The target is 3-oxoacyl-ACP synthase from Bacillus, in a sequence that may cover only one domain: MIQEQTKIPRPILTQDAKERIENKLLISYLGEEEVLLTYYKDGYLYKNYITVADINPLNKTITCTDVVFHNQRMFKFGDVVEVE
The starting binder is an antibody Fv, with heavy chain (HC) and light chain (LC) each numbered sequentially: VH: EVQLQESGPSLVKPSQTLSLTCSVTGDSVTKNVWSWIRKFPGNKLEYMGYILKGGRTDYHPSLKSRISITRDTSKNQYYLQLNSVTTEDTATYYCAREKDFYWGQGTSVTVSS VL: DIVLTQSPATLSVTPGDSVSLSCRASQSVDNYLHWYQQKSHESPRLLIKYATTLMSGIPSRFSGSGSGTDFTLSINSVETEDFGMYFCQQSESDPATFGGGTKLEIK

Co-folded model of the target and the binder:
Amino acid sequence: MIQEQTKIPRPILTQDAKERIENKLLISYLGEEEVLLTYYKDGYLYKNYITVADINPLNKTITCTDVVFHNQRMFKFGDVVEVE
Amino acid sequence: EVQLQESGPSLVKPSQTLSLTCSVTGDSVTKNVWSWIRKFPGNKLEYMGYILKGGRTDYHPSLKSRISITRDTSKNQYYLQLNSVTTEDTATYYCAREKDFYWGQGTSVTVSS
Amino acid sequence: DIVLTQSPATLSVTPGDSVSLSCRASQSVDNYLHWYQQKSHESPRLLIKYATTLMSGIPSRFSGSGSGTDFTLSINSVETEDFGMYFCQQSESDPATFGGGTKLEIK
């Protein structure tokens, strides 16, 4: 059965949450540590295990490798909701 | 050339623990992401979980309370344990390397009294 | 979890017919949608990755199309070795999920 999934609004993060996310992304970048990234896109949350390949602070993006399926992906930092 | 071979019992009684082994040759269990997948009667497929390069595991939410995936680097094997099985766990179980979508031959497991 | 719905459940055809198998996702998976074939007593075989990329060694009569939520596997002039199960799989979001499958059988 196909049902239209209910969209959610973009989560609002505290400054403390944003700083924790930034630190976890940096740790993944520097140490090639696998992390679970939760991100918001078009009304939905998505999750991927990734390593951070590049951080671009000027463009506010990260480039990641999906460690399970080897997909190369770029994410806007403002779309990142959680890093575990 | 990689080879994946599942092994374990073909018959397990309800409430027991199902234990399966995946023997890997041609690659290292620490160098890739390794998964367990099962196919139920009626042809439904379910990802059960993964073990990542660093040893972190991720499990399907419906199995999280009773599944464990582990590995042994010296034997180059990884394992599935599924506790408290019921007849609904009857399936063909596959090990797989996710990087190239490569699956083992599968092993049939029946859960029955 | 992203639900993948395959249709039809069963497709009965004569060799030489051309067919289309549908996979629909409950939310966008962009192009992270893959197609497998599984014949009786065999492991699944990857046919197409990333919606449209035909795997090496797979006959050119197979093709994939679509993006987002609607995907199609097409087989141009079905051959007798093509009968079996076909599954779609998404890898956009963990956990990865499979469709319920389409059985392609001889009429």
The structures and effects described here are computed by a structural model, not measured; they are likely, but unverified.

What happens to the starting design when HC F101K, LC Y32P and LC S93V are made together? The F101K/Y32P/S93V design is predicted to bind far more weakly, so the start is kept. Before the edits, HC Phe101 in CDR-H3 sits on the target's Phe69, LC Tyr32 in CDR-L1 rests on target Arg73, and LC Ser93 in CDR-L3 packs on target Tyr46 while its side chain hydrogen-bonds to the backbone of target Lys47. Afterwards the model cannot place the binder with confidence, so there are no new contacts to read and no single edit can be blamed.

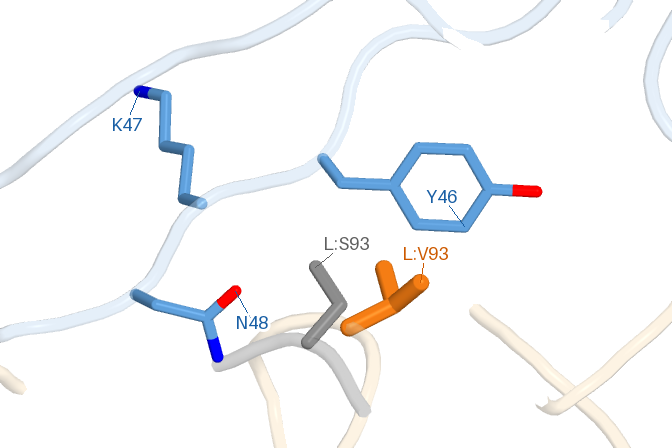
LC S93V near target Tyr46, Lys47 and Asn48, with the old side chain in gray, the new one in orange and the target's residues in blue. Each close-up shows one of several predicted models, with close polar atoms joined by dashes; the discussion ignores those that don't recur across predictions.

Does the starting design gain or lose from HC G54D, LC S91I and LC D94T? Together, G54D/S91I/D94T are predicted to be beneficial, and the edited design becomes the best design so far. In CDR-L3, LC Ile91 still packs on target Phe69, though it gives up a backbone hydrogen bond to target Arg73. LC Thr94 keeps both the backbone pairing with target Lys47 and the packing there. In CDR-H2, HC Asp54 loses a backbone hydrogen bond to target Glu34 and puts a like charge near it. A greasier side chain against Phe69 may help, but the three edits are not separated.

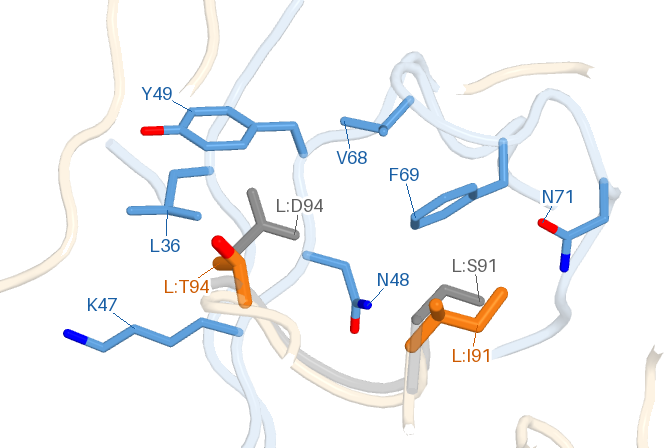
LC D94T and S91I, shown with target residues including Lys47, Tyr49, Val68 and Phe69.

How does the best design so far respond to HC Y50G, HC D58G and LC S93Q? Predicted binding is much weaker with Y50G/D58G/S93Q, and the edits are dropped. In CDR-H2, HC Tyr50 had packed on target Tyr49 and Val68; glycine there makes no steady contact. HC Asp58 had packed on Tyr49, and its glycine replacement hardly meets it. LC Gln93 retains the old contacts and adds packing on target Lys47. The likelier cost is therefore in the heavy chain, where glycine has no side chain to fill the space, although the edits were not tried apart.

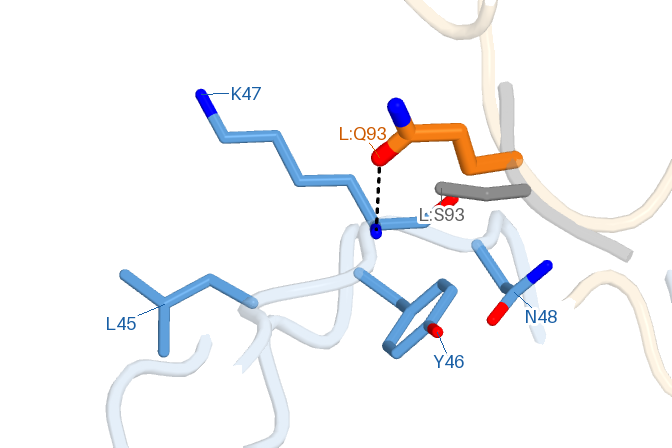
LC S93Q beside target Leu45, Tyr46, Lys47 and Asn48.

What if two larger side chains, LC I91M and LC T94W, enter CDR-L3? I91M/T94W makes a far poorer predicted binder, and the best design so far stands. LC Met91 still packs on target Phe69. LC Trp94 keeps the backbone pairing with target Lys47, but its side chain packs on target Tyr49 instead of Lys47. Across the interface, HC Val33 loses target Val67 and HC Lys99 loses target His70. The bulk of tryptophan may disturb the fit, but the pair cannot be split.

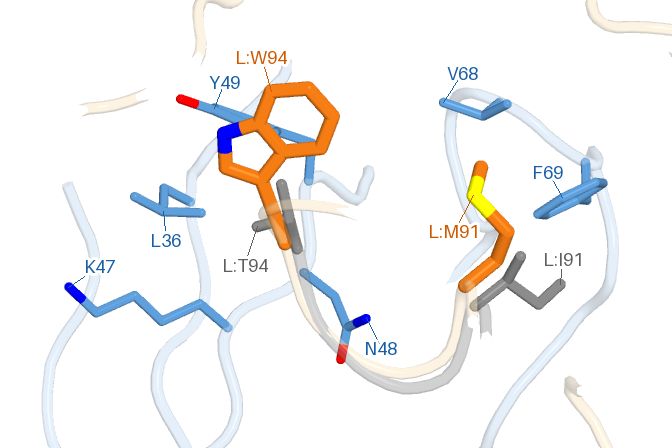
LC T94W and I91M, with target residues including Lys47, Tyr49, Val68 and Phe69.

Is LC Tyr32 needed, or will LC Y32T do? Y32T is predicted to be neutral, and it is not carried forward. The tyrosine, in CDR-L1, packs on target Arg73; the smaller threonine reaches nothing steadily. Since this edit stands alone, that one contact appears to contribute little.

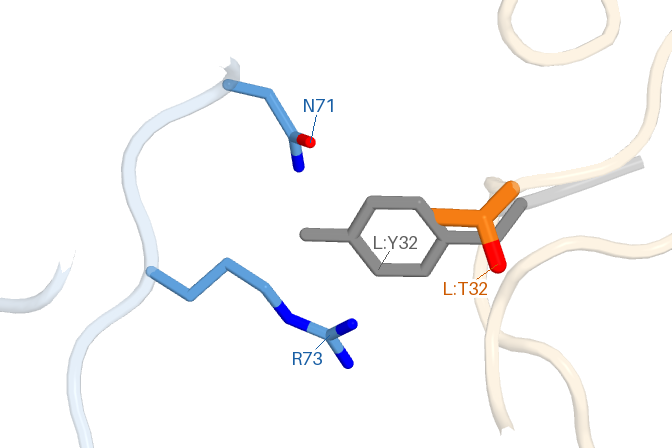
LC Y32T near target Asn71 and Arg73.

Can HC K53T replace the lysine in CDR-H2? Predicted binding is about the same with K53T, so the lysine stays. HC Lys53 hydrogen-bonds to target His70, whereas HC Thr53 hydrogen-bonds to target Glu34. One polar contact is exchanged for another, which may be why little changes.

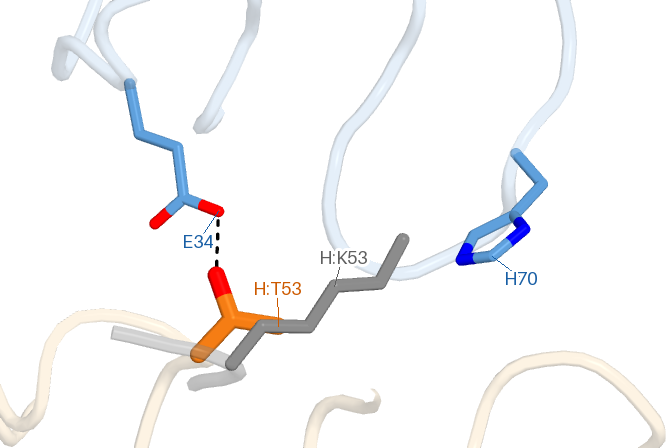
HC K53T between target Glu34 and His70.

What do HC R56N and LC Y32W do as a pair? R56N/Y32W is predicted to bind far more weakly, and neither edit is kept. HC Arg56, in CDR-H2, had formed a salt bridge with target Glu34, packed on it and hydrogen-bonded to its backbone; HC Asn56 makes no steady contact. LC Trp32 gains packing on target Asn71 while keeping Arg73. The loss of a positive charge facing Glu34 is a plausible reason, though the tryptophan's share is unknown.

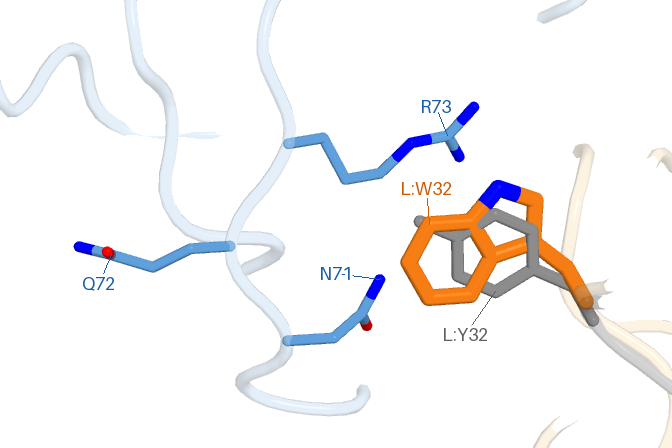
LC Y32W against target Asn71, Gln72 and Arg73.

In CDR-H3, what does HC E98P do on its own? E98P is predicted to bind more tightly, and it joins the best design so far. Both the glutamate and the proline pack on target Val68 and Phe69. Removing a negative charge from beside these two hydrophobic residues probably suits the patch better. Nearby, HC Asp54 regains its backbone hydrogen bond to target Glu34, and HC Asp58 hydrogen-bonds to target Tyr49.

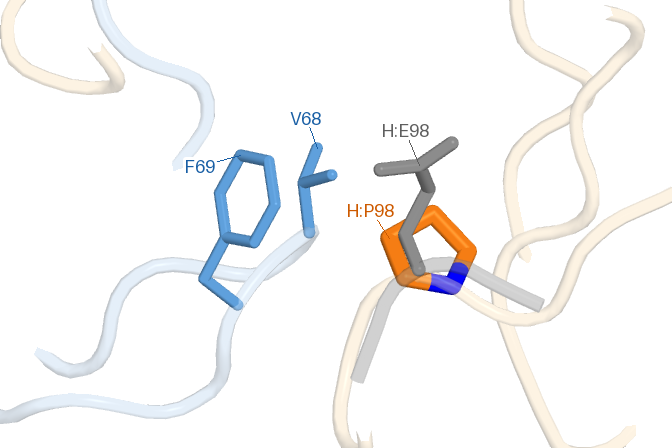
HC E98P over target Val68 and Phe69.

How do HC D58S, LC S28L and LC Y50R fare together? The combination D58S/S28L/Y50R is expected neither to help nor to hurt, and the best design so far is unchanged. HC Ser58 keeps both the hydrogen bond and the packing on target Tyr49. LC Leu28, in CDR-L1, keeps a backbone hydrogen bond to target Tyr46 and adds packing on target Asp42. In CDR-L2, LC Arg50 exchanges packing on target Asn71 for a hydrogen bond to it. Most contacts survive in some form, consistent with a flat result.

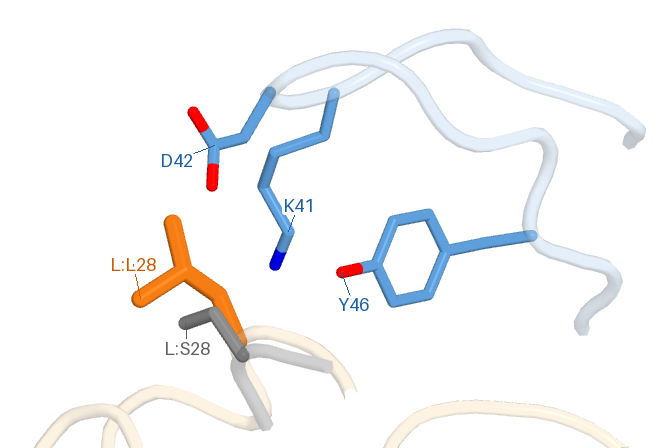
LC S28L near target Lys41, Asp42 and Tyr46.

And HC Y50R, LC S28A and LC Y32R? Y50R/S28A/Y32R makes a poorer predicted binder, so all three edits are left behind. HC Arg50 still packs on target Val68, and LC Ala28 keeps its hydrogen bond to target Tyr46, which comes from the backbone. LC Tyr32 had hydrogen-bonded to target Arg73 and packed on it; LC Arg32 still packs there but brings a second positive charge close. That repulsion may contribute, as may the loss of HC Pro98's packing on target Phe69.

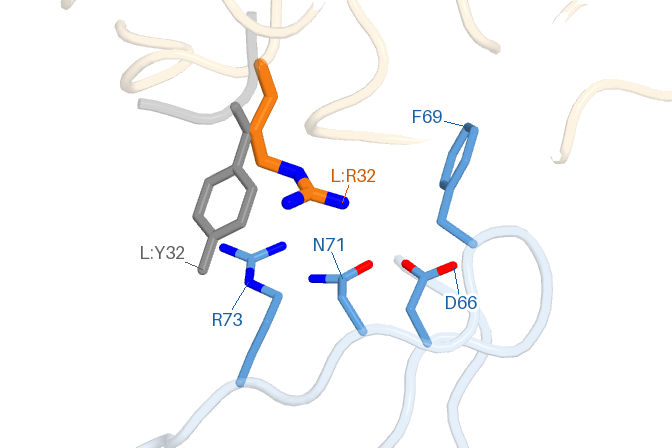
LC Y32R with target Asp66, Phe69, Asn71 and Arg73.

Does LC T94S, a small trim in CDR-L3, matter? Predicted binding hardly moves with T94S, and threonine remains. Both residues pair backbone to backbone with target Lys47 and pack on it. Serine is also small and polar, which fits the lack of change.

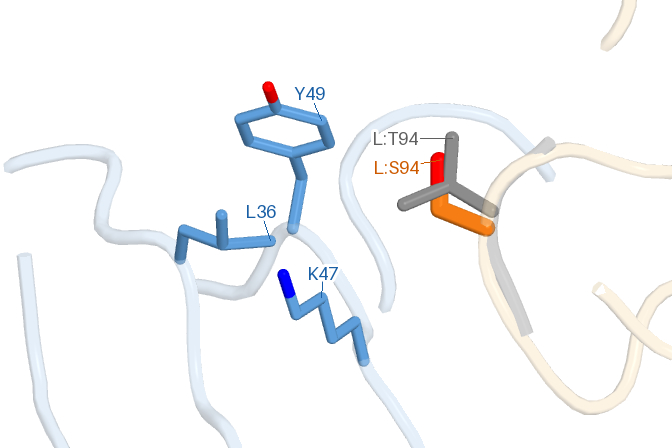
LC T94S beside target Leu36, Lys47 and Tyr49.

What follows from HC D54E, HC R56V and LC Q27E? D54E/R56V/Q27E is expected to hurt, and the best design so far is retained. HC Glu54 stays near target Glu34 with the same charge but loses the backbone hydrogen bond. HC Val56 makes no steady contact, where arginine had hydrogen-bonded to the backbones of target Glu34 and Glu84. LC Glu27, in CDR-L1, keeps target Tyr44 but exchanges Tyr46 for Gln5. Valine's side chain cannot hydrogen-bond, a likely part of the cost, but not one isolated here.

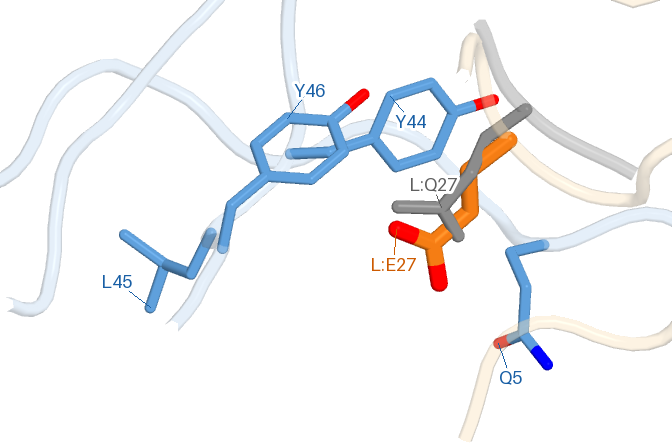
LC Q27E among target Gln5, Tyr44, Leu45 and Tyr46.

Would two aromatic rings in CDR-L3, LC I91F and LC S93F, be an improvement? I91F/S93F is predicted to be strongly deleterious, and both edits are discarded. LC Phe91 packs on target Phe69 and Asn71 and gains a backbone hydrogen bond to target Arg73. LC Phe93 still packs on target Tyr46 but loses serine's hydrogen bond to the backbone of target Lys47. Phenylalanine's side chain cannot replace that bond, which may matter, though the edits came as a pair.

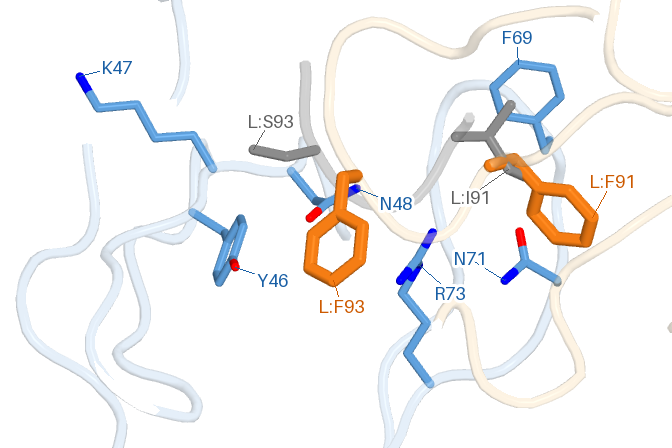
LC I91F and S93F, with target residues including Tyr46, Lys47, Phe69 and Arg73.

What is the effect of HC L52M with LC A96F? L52M/A96F is a better predicted binder and becomes the best design so far. HC Met52, in CDR-H2, keeps target Tyr49 and adds Val67. LC Phe96, in CDR-L3, keeps target Phe69 and adds Val68. Several heavy-chain hydrogen bonds disappear, among them HC Asp58's to Tyr49. Wider hydrophobic packing may outweigh them, but neither edit can take the credit alone.

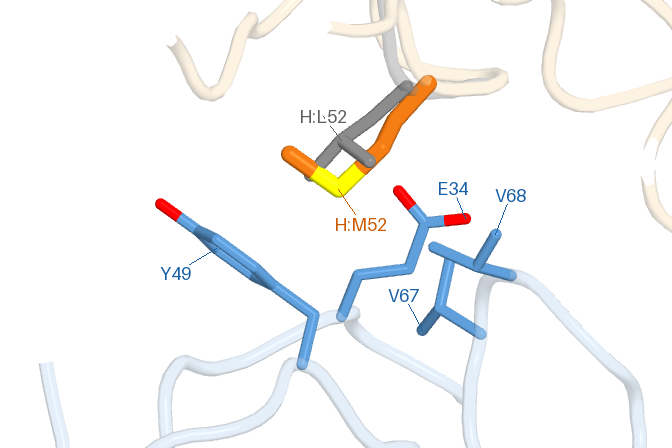
HC L52M near target Glu34, Tyr49, Val67 and Val68.

Now take HC K53H, HC D58N and LC T94V: which way does binding go? It is predicted to be weaker with K53H/D58N/T94V, so the edits are not adopted. HC His53 gains a hydrogen bond to target Glu34 and packs on it, while HC Asn58 still packs on target Tyr49. LC Val94 keeps the backbone pairing with target Lys47 but loses threonine's side-chain hydrogen bond to that residue's backbone. Valine's nonpolar side chain cannot make this bond, a possible reason that remains unisolated.

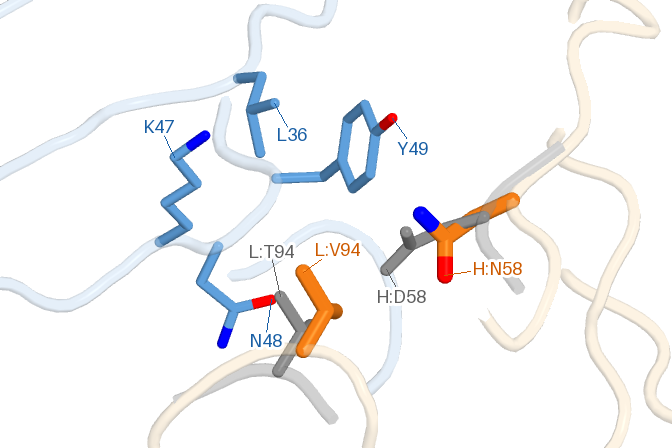
LC T94V and HC D58N around target Leu36, Lys47, Asn48 and Tyr49.

Finally, what does reversing the charge in CDR-L1 with LC D30R do? D30R is predicted to bind more weakly, and aspartate stays. LC Asp30 packs on target Lys41 and forms a salt bridge with it. LC Arg30 loses both and lies near target Arg73, another positive charge. Because the edit stands alone, the lost attraction and added repulsion are a reasonable explanation.

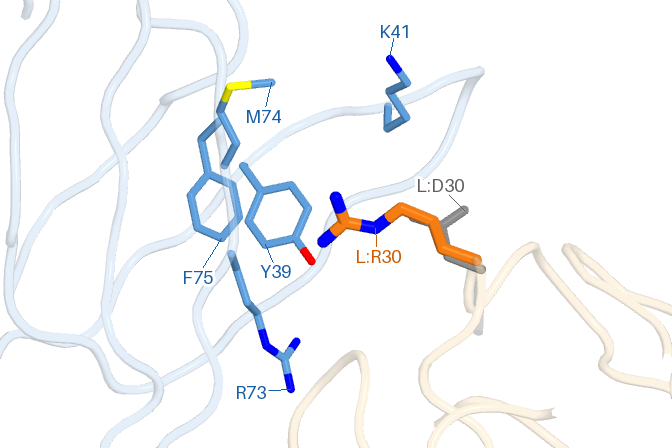
LC D30R with target residues including Tyr39, Lys41 and Arg73.

The best design overall carries HC L52M, G54D and E98P with LC S91I, D94T and A96F, and is predicted to bind far more tightly than the start: VH: EVQLQESGPSLVKPSQTLSLTCSVTGDSVTKNVWSWIRKFPGNKLEYMGYIMKDGRTDYHPSLKSRISITRDTSKNQYYLQLNSVTTEDTATYYCARPKDFYWGQGTSVTVSS VL: DIVLTQSPATLSVTPGDSVSLSCRASQSVDNYLHWYQQKSHESPRLLIKYATTLMSGIPSRFSGSGSGTDFTLSINSVETEDFGMYFCQQIESTPFTFGGGTKLEIK

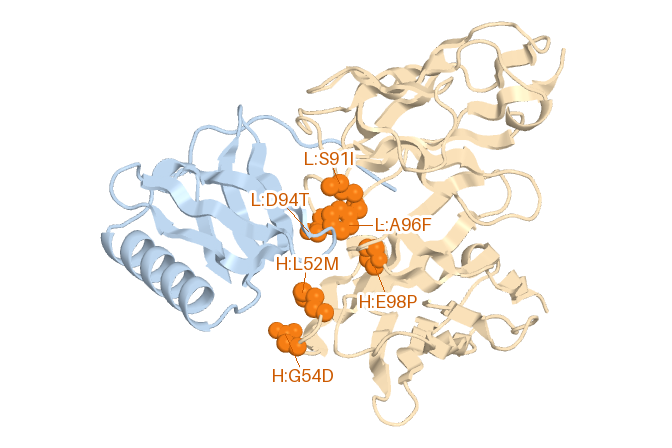
The whole final complex, with the target in pale blue, the binder in pale orange and the side chains that differ from the start as orange spheres.

What does this target want from a binder? The predictions favor a hydrophobic center over target Val67, Val68 and Phe69, served by HC Met52, HC Pro98, LC Ile91 and LC Phe96. Only the proline's benefit is isolated. Bigger is not always better: methionine and phenylalanine at LC 91 both appear in losing pairs. HC Tyr50 is best left alone, since glycine and arginine there both came in losing groups.

Around this center, charge should complement the target. LC Asp30 suits Lys41, as its single reversal shows. LC Glu92, never varied, bridges Lys41 and Arg73. HC Arg56 reaches Glu34, and both rounds that removed it lost ground, though never through that edit alone. Extra positive charge near Arg73 is best avoided.

Along the target's Lys47 strand, small polar residues look safest. At LC 94, threonine and serine are equivalent, while valine and tryptophan came in losing groups. LC Ser93 is worth keeping, because every group that replaced it did much worse, though it was never tested alone. HC 53 and LC 32 look more tolerant, as threonine alone is neutral at each. HC 58 accepted serine within a neutral group, but glycine there came with a large loss.